User: A tryptophan sits on a helix of my target, in a site rich in hydrophobic side chains. The target is a nonstructural protein from Microvirus sp., possibly just one domain, and the binder is an antibody Fv.

Target sequence: MKLKLFVVYDAKTESYGVPFFRDFTANAIREWAEVASNKSDKQNQIAKFPADFNLFEIGSFEQATGSLEIYEAKYSLGLASEHVKQDLVPQN

Starting Fv: VH: EVQLVESGGGLVQPGGSLRLSCAASGFSFFFYKMNWVRQAPGKGLEWVANIDGLSDSTYYVDSVRGRFTISRDNAKNSLYLQMNSLRAEDTAVYYCARGPSSFFAEDTNPFYYWGQGTLVTVSS VL: DIQMTQSPSTLSASVGDRVTITCRASQSISNNLAWYQQKPRKAPKLLIYKASTLESGVPSRFSGSGSGTEFTLTISSLQPDDFATYYCQQDYSYPWTFGGGTKVEIK

The predicted pose of the binder on its target:
């Protein structure tokens, strides 16, 4: 199974957070959108300042071989501000 | 609203096992370190274990290491404590507590939100 | 393990009094100290972290000070809602440890 490796960049501190793995990039993006949209959580700095945080995919890990690949360039999955969820309004 | 609701407490004999659960809502569960903290009746607070939301790294107080296992299921927004080989001194109210975000390299680890606790009684 | 010694263990005070609670660490913990309030049969509530940073929604009559090994929680003018047990907690190194508590009782 190939796990994908992600990191969040904080433009205010000019630093990266702790890297983490997910089994699919789509799951990381879904989680990113959820955290970006939860403004009611007073400790959620990502939702408070969504233009300051960027999610990157930076590599992969193949569980069958133990091989870790780090990409030549970090692949941006977007600022938190680009992932704020919008409510869908039903049509009559 | 941040909510933490513990369950699974009860009466168990020494040497027995229990599994505690904590249901989380109102926040992005996977972004936060989660903790178990216990309080024996009429006594003070004791931190038991925590688990990081990003790396799943775990830490335990020495008195429970090897007997208790903390785990989480981020898809279900749930924290667990598997307690094996229970002893009388494990009798306590067990609280689920949310720590700081795992995304930022925080040098502080307070317990920002607490559940109402679940009572574990270990008695013959 | 870092031992946290809290004093006094019990304190009697009247509404309007200035109350000071002390917490001492067995080694330097920088500013890695939090304070909690707990009422009977309730979960603890975070008051202060990083020794002196007031948690959101906590009344300004609460304040924290200190660094290294000695820390204080001060209530500038005690209110009826402040009768509770108070705990300090270090978060400098594992295992996280608490003080023994200070019960603030009405005089």
């Amino acid at each position: 199974m190939k796990l994908k490796l992600f990191v969040v960049y904080d433009a205010k501190t000019e630093s990266y957070g702790v890297p983490f793995f997910r089994d699919f990039t789509a799951n990381a993006i879904r989680e990113w959108a959820e955290v970006a949209s939860n403004k009611s959580d007073k400790q959620n700095q990502i939702a408070k300042f969504p233009a300051d945080f960027n999610l990157f995919e930076i590599g992969s890990f193949e569980q069958a071989t133990g091989s870790l690949e780090i990409y030549e360039a970090k692949y941006s999955l977007g600022l938190a501000s680009e992932h704020v969820k919008q409510d869908l309004v039903p049509q009559n | 609203e941040v909510q933490l609701v513990e369950s699974g407490g009860g009466l168990v004999q020494p040497g027995g096992s229990l599994r505690l659960s904590c249901a989380a809502s109102g926040f992005s569960f996977f972004f936060y370190k989660m903790n178990w903290v216990r309080q024996a009746p009429g006594k003070g607070l004791e931190w038991v274990a925590n688990i990081d939301g990003l790396s799943d790294s775990t830490y335990y107080v020495d008195s429970v290491r090897g007997r208790f296992t903390i785990s989480r299921d981020n898809a279900k927004n749930s924290l667990y404590l598997q307690m094996n080989s229970l002893r009388a001194e494990d009798t306590a109210v067990y609280y689920c507590a949310r720590g700081p975000s795992s995304f930022f390299a925080e040098d502080t680890n307070p317990f920002y939100y607490w559940g109402q606790g679940t009572l574990v009684t270990v008695s013959s | 393990d870092i031992q946290m010694t809290q004093s006094p263990s019990t304190l009697s005070a009247s509404v309007g009094d200035r109350v000071t609670i002390t917490c001492r660490a067995s080694q330097s913990i920088s500013n890695n100290l939090a304070w909690y309030q707990q009422k009977p049969r309730k979960a603890p509530k975070l008051l202060i972290y990083k020794a002196s940073t007031l948690e959101s929604g906590v009344p300004s009559r609460f304040s924290g000070s200190g660094s290294g090994t000695e820390f204080t929680l001060t209530i500038s003018s005690l209110q009826p809602d402040d009768f509770a047990t108070y705990y300090c907690q270090q978060d400098y190194s594992y295992p996280w440890t608490f003080g023994g508590g200070t019960k603030v009782e009405i005089k």

How should I read the answers?

Reply: Every structure and outcome here is computed by a model, and none is measured. HC and LC are the binder's heavy and light chains, numbered sequentially rather than by an antibody scheme. The tryptophan is target Trp32.

User: HC Phe30, in CDR-H1, rests against target Glu31. Label HC F30R as a gain, loss or neutral for binding.

Reply: A predicted loss, so the starting design remains the parent sequence. The variant has no reliable pose. Arginine could in principle pair with glutamate, but the ring's packing may matter more.

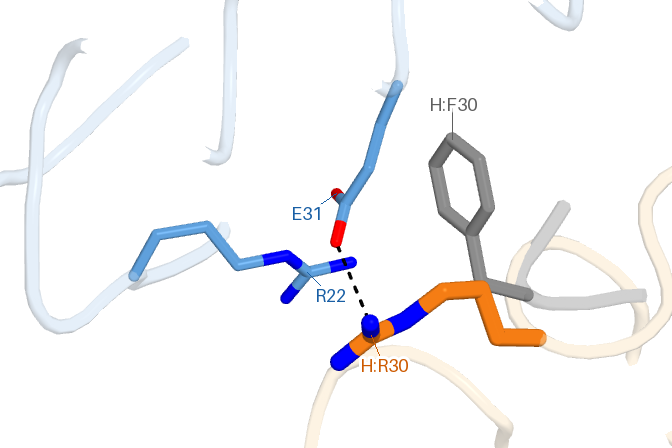
HC F30R near target Arg22 and Glu31, with the old side chain gray, the new one orange and target residues blue. Only one of the repeated predictions is pictured each time, with dashes for its possible hydrogen bonds; the text goes by what most predictions agree on, which may be fewer bonds.

User: HC Phe31 packs against target Val35. Could HC F31I weaken the interaction?

Reply: Unlikely; predicted binding stays similar, and the change is not kept. Isoleucine still meets Val35, so a smaller hydrophobic group seems adequate. HC Phe30 also reaches Val35, while HC Phe103 leaves target Trp32.

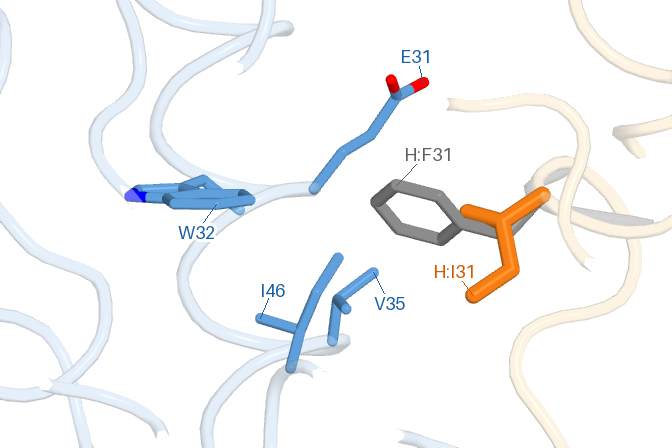
HC F31I beside target Glu31, Trp32, Val35 and Ile46.

User: In CDR-H3, HC Phe104 contacts target Gln45, Ile46 and Phe53, while HC Pro110 has no steady partner. Is HC F104I+P110H a gain or a loss, in your view?

Reply: Seemingly a gain in predicted binding, and it becomes the parent sequence. Ile104 packs on target Val8, Ile46 and Phe53, and His110 grazes target Gln43. HC Tyr113 replaces HC Tyr32 in hydrogen bonding to target Asp41. A compact side chain may suit the hydrophobic patch, though neither change is tested alone.

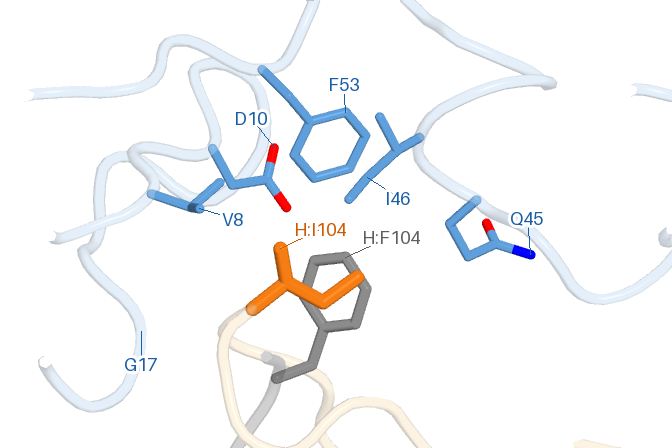
HC F104I among target Val8, Gln45, Ile46 and Phe53.

User: HC Ile104 now has those hydrophobic partners, and HC Thr108 has no lasting contact. Estimate whether HC I104F+T108V improves, impairs or maintains binding.

Reply: It likely impairs it greatly, so the parent sequence stays. The model cannot place this variant reliably. The restored ring may crowd the patch, but Val108 could also disturb the loop.

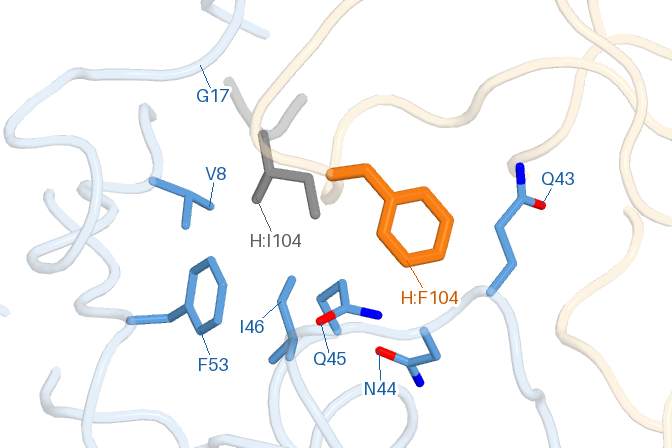
HC I104F near target Val8, Gln45, Ile46 and Phe53.

User: HC Ser102 brushes target Val18, and HC Ala105 brushes target Thr13, Ser15 and Gly17. How would you label HC S102E+A105P?

Reply: A predicted gain, and both changes carry forward. Glu102 forms a backbone-to-backbone hydrogen bond with Val18, while Pro105 packs on target Asp10, Ser15 and Tyr16. Proline may stiffen the loop into a shape that suits this strand, though the credit cannot be divided.

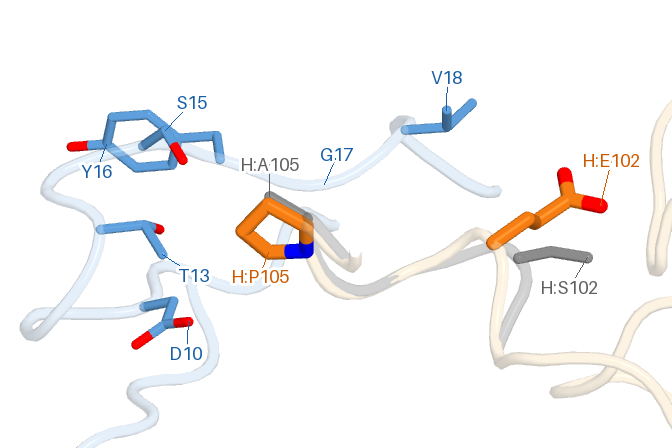
HC S102E+A105P along target Asp10, Ser15, Tyr16 and Val18.

User: HC Phe30 touches target Phe20 and Glu31. HC Tyr113 packs on target Asp41 and Gln43, and hydrogen bonds to Asp41 and the Lys42 backbone. Could HC F30Y+Y113D weaken binding?

Reply: Yes, it likely weakens it severely, and neither change is kept. No dependable pose emerges. Aspartate removes a well-connected ring and could repel Asp41, although Tyr30 may contribute too.

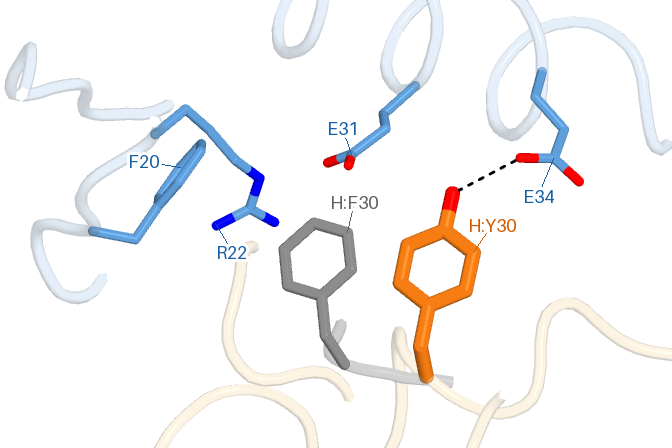
HC F30Y near target Phe20, Arg22 and Glu31.

User: HC Ile104 lies against target Ile46 and Phe53, and LC Glu55, in CDR-L2, hydrogen bonds to target Gln43. Is HC I104P + LC E55L a gain or a loss?

Reply: Seemingly a large loss in predicted binding, leaving the parent sequence unchanged. Its placement is uncertain. A second consecutive proline could distort CDR-H3, and leucine's side chain cannot hydrogen bond, so either may be responsible.

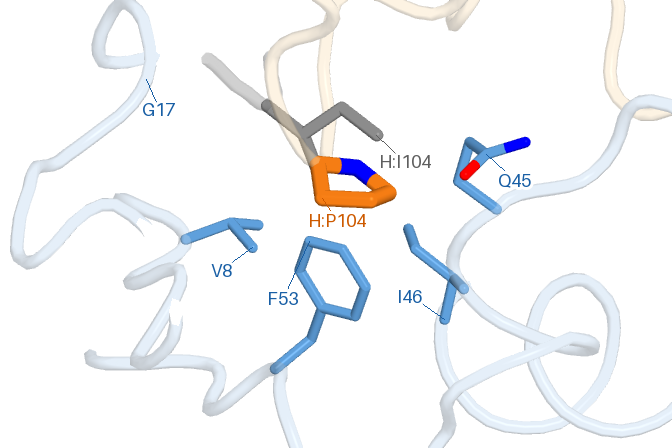
HC I104P, laid onto the parent sequence's pose, near target Ile46 and Phe53.

User: HC Phe30 still meets target Phe20 and Glu31, and LC Glu55 still bonds to target Gln43. Estimate the effect of HC F30Y + LC E55N.

Reply: It likely impairs binding greatly and is dropped. Tyr30 packs on and hydrogen bonds to target Arg22 and Glu31, and Asn55 keeps the Gln43 bond. These contacts do not explain the loss. Both Tyr30 variants fare badly, but each includes another change.

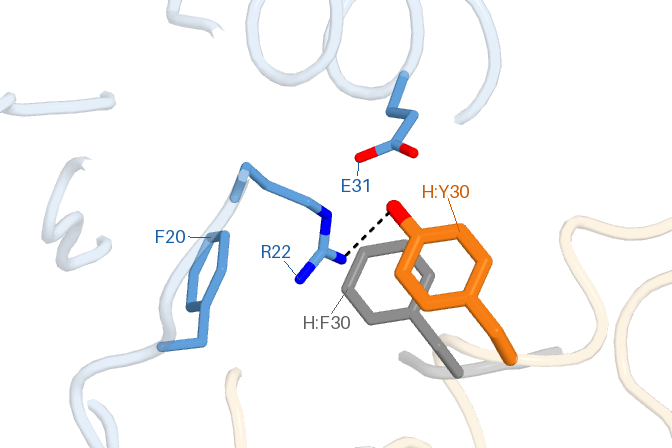
HC F30Y beside target Phe20, Arg22 and Glu31.

User: HC Tyr112, in CDR-H3, leans on target Gln43. Label HC Y112R as gain, loss or neutral.

Reply: A large predicted loss, so tyrosine stays. The complex has no trustworthy arrangement. A flat ring may support the glutamine better than a flexible, charged chain does.

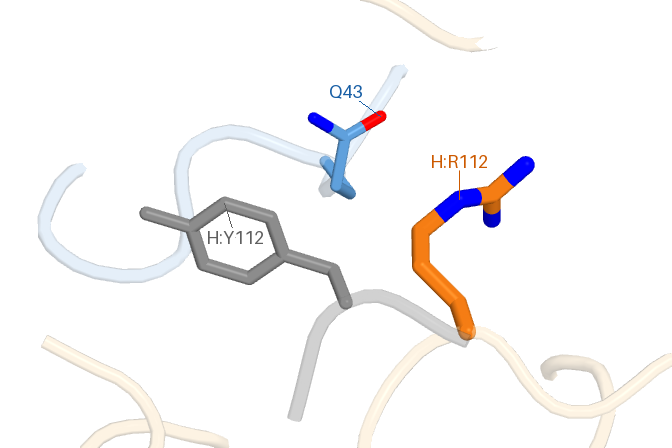
HC Y112R beside target Gln43.

User: HC Phe103 currently packs on target Val18 and Phe20. Could HC F103M weaken the interaction?

Reply: Unlikely; it should strengthen it, and this becomes the parent sequence. Met103 reaches target Val8, Phe20, Trp32, Val35 and Ile46. Its flexible chain probably threads into this hydrophobic pocket better than a rigid ring. HC Phe31 also shifts from Ile46 to target Phe20 and Glu31.

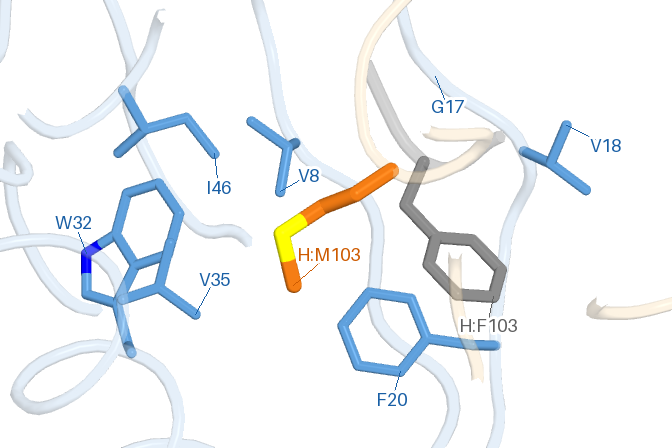
HC F103M among target Val8, Phe20, Trp32, Val35 and Ile46.

User: HC Phe31 holds that new position, while HC Tyr113 bonds to target Asp41 and the Lys42 backbone and packs on Gln43. Is HC F31W+Y113W a gain or a loss?

Reply: Seemingly a large loss in modelled binding, so both are discarded. Trp31 moves onto target Trp32, Val35 and Ile46, while HC Met103 loses Val8 and Ile46, suggesting competition for the pocket. Trp113 keeps the Asp41 bond but not the Lys42 one, which may also matter.

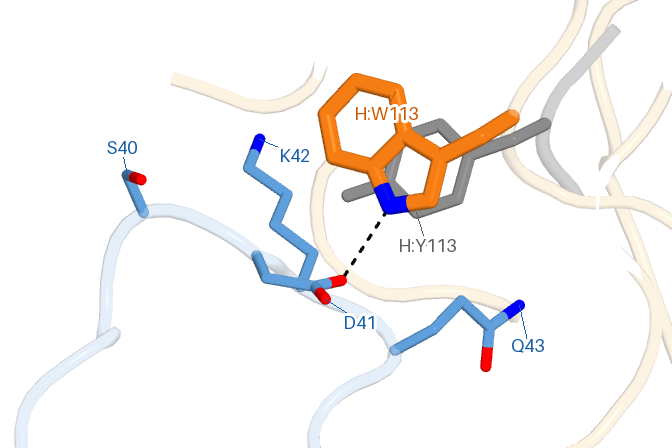
HC Y113W near target Asp41, Lys42 and Gln43.

User: HC Glu102 packs on target Val18 and bonds to it through the backbone. Estimate what HC E102Q does to binding.

Reply: It likely improves it, and glutamine carries forward. Both Val18 contacts persist, and HC Tyr113 loses its bond to target Asp41, so contacts do not explain the gain. A neutral side chain may be cheaper to shield from water beside valine.

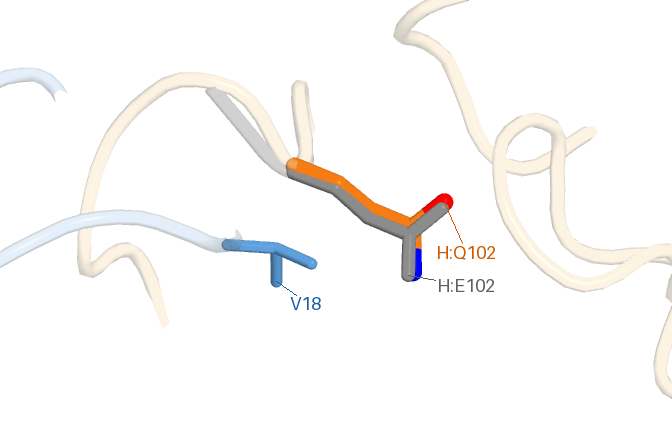
HC E102Q beside target Val18.

User: HC Tyr32 only skims target Asp41, and HC Leu54, in CDR-H2, packs on target Val18. What label fits HC Y32R+L54I?

Reply: Neutral in the predictions, so the parent sequence stands. Arg32 hydrogen bonds to the target Gln43 backbone, and Ile54 retains Val18. Both positions may be tolerant, or the effects may cancel.

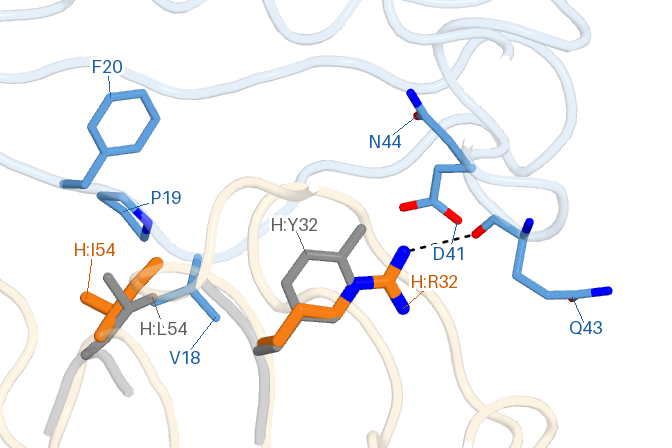
HC Y32R+L54I near target Val18, Asp41 and Gln43.

User: HC Met103 occupies the pocket of target Val8, Phe20, Trp32, Val35 and Ile46. Could HC M103F weaken binding?

Reply: Yes, it likely weakens it sharply, and methionine stays. The ring falls back to target Val18 and Phe20. This lone reversal supports the inference that methionine fits the pocket better in this loop.

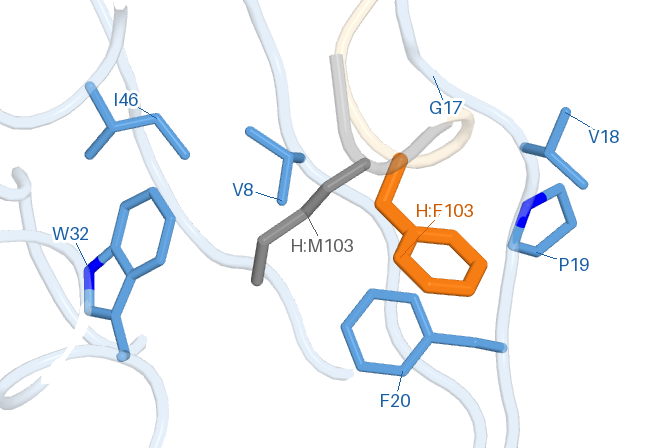
HC M103F near target Val18, Phe20, Trp32 and Ile46.

User: HC Arg98, at the base of CDR-H3, forms a salt bridge with target Asp41. HC Ile104 contacts target Gln45, Ile46 and Phe53. Is HC R98N+I104L a gain or a loss?

Reply: Seemingly a large loss in predicted binding, and it is set aside. Leu104 keeps the same partners, but Asn98 finds none. HC Val2 also leaves Asp41, and HC Gly26 loses its backbone bond to target Asn38. The missing salt bridge is the likelier cause, though it is not isolated.

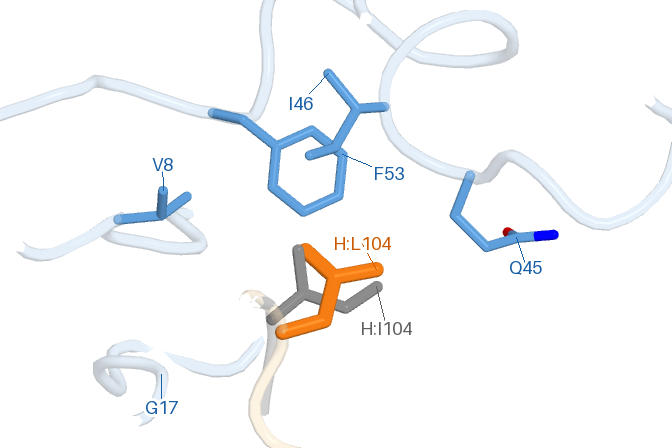
HC I104L near target Gln45, Ile46 and Phe53.

User: In CDR-H1, HC Ser28 lightly touches target Glu31 and Val35, and HC Phe31 packs on target Phe20 and Glu31. Estimate the effect of HC S28L+F31Y.

Reply: It likely improves binding and becomes the parent sequence. Leu28 lies against target Glu31 and Glu34. Tyr31 keeps the ring's packing and adds a hydrogen bond to Glu31, while HC Met103 loses Val35. Better coverage of the helix, the new bond or both may help.

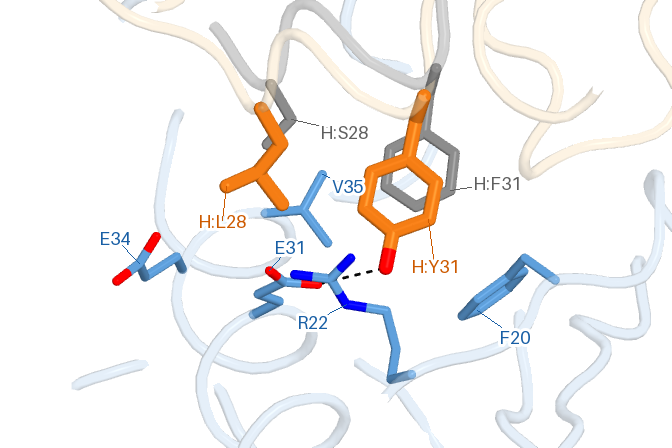
HC S28L+F31Y beside target Phe20, Glu31, Glu34 and Val35.

User: HC Arg98 still pairs with target Asp41, and HC Glu106 has no stable contact. Label HC R98A+E106R.

Reply: A large predicted loss, so neither is kept. Neither new residue holds the target, and the pose shifts. HC Glu1, Val2 and Gly26 lose target Ser40, Asp41 and Asn38, respectively. Arg98 again looks like an anchor, although Arg106 may share the blame.

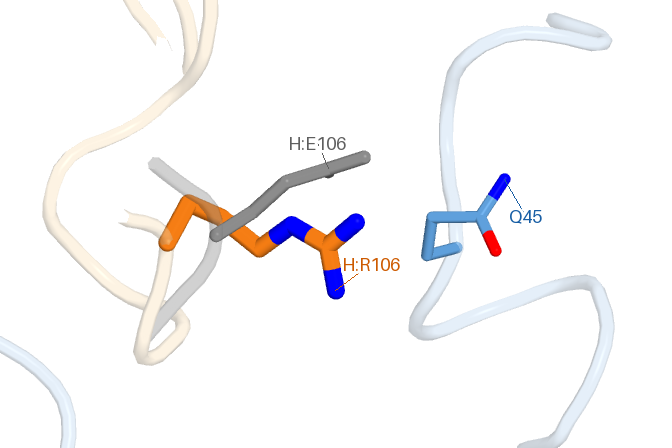
HC E106R near target Gln45.

User: Which design comes out best overall?

Reply: The one carrying HC S28L+F31Y+S102Q+F103M+F104I+A105P+P110H, with LC unchanged. Its predicted binding is far better than the starting design's, and its interface is modelled confidently.

Final Fv: VH: EVQLVESGGGLVQPGGSLRLSCAASGFLFFYYKMNWVRQAPGKGLEWVANIDGLSDSTYYVDSVRGRFTISRDNAKNSLYLQMNSLRAEDTAVYYCARGPSQMIPEDTNHFYYWGQGTLVTVSS VL: DIQMTQSPSTLSASVGDRVTITCRASQSISNNLAWYQQKPRKAPKLLIYKASTLESGVPSRFSGSGSGTEFTLTISSLQPDDFATYYCQQDYSYPWTFGGGTKVEIK

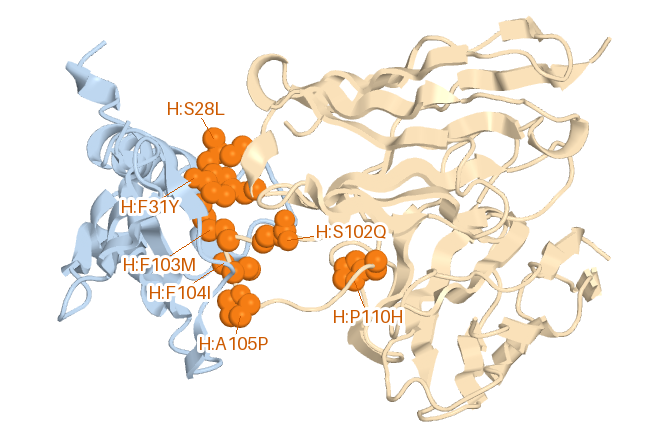
The final complex, with the target pale blue, the binder pale orange and side chains that differ from the start as orange spheres.

User: What does this target want from a binder?

Reply: The predictions favor a hydrophobic CDR-H3 tip: flexible methionine at HC 103 for the Trp32 pocket, and compact isoleucine at HC 104 for target Ile46 and Phe53. Beside them, they favor neutral glutamine at HC 102, bonded through its backbone to target Val18, and proline at HC 105.

Around target Asp41, Lys42 and Gln43, they favor keeping HC Arg98, Tyr112 and Tyr113, with LC Glu55. Near the Glu31 helix, they favor HC Leu28, Phe30 and Tyr31. Apart from HC 30, 102, 103 and 112, these preferences rest on paired changes.

They argue against arginine at HC 30 or 112 and a return to phenylalanine at HC 103. More tentatively, they disfavor losing the Asp41 salt bridge, tyrosine at HC 30, tryptophan at HC 31 and aspartate at HC 113.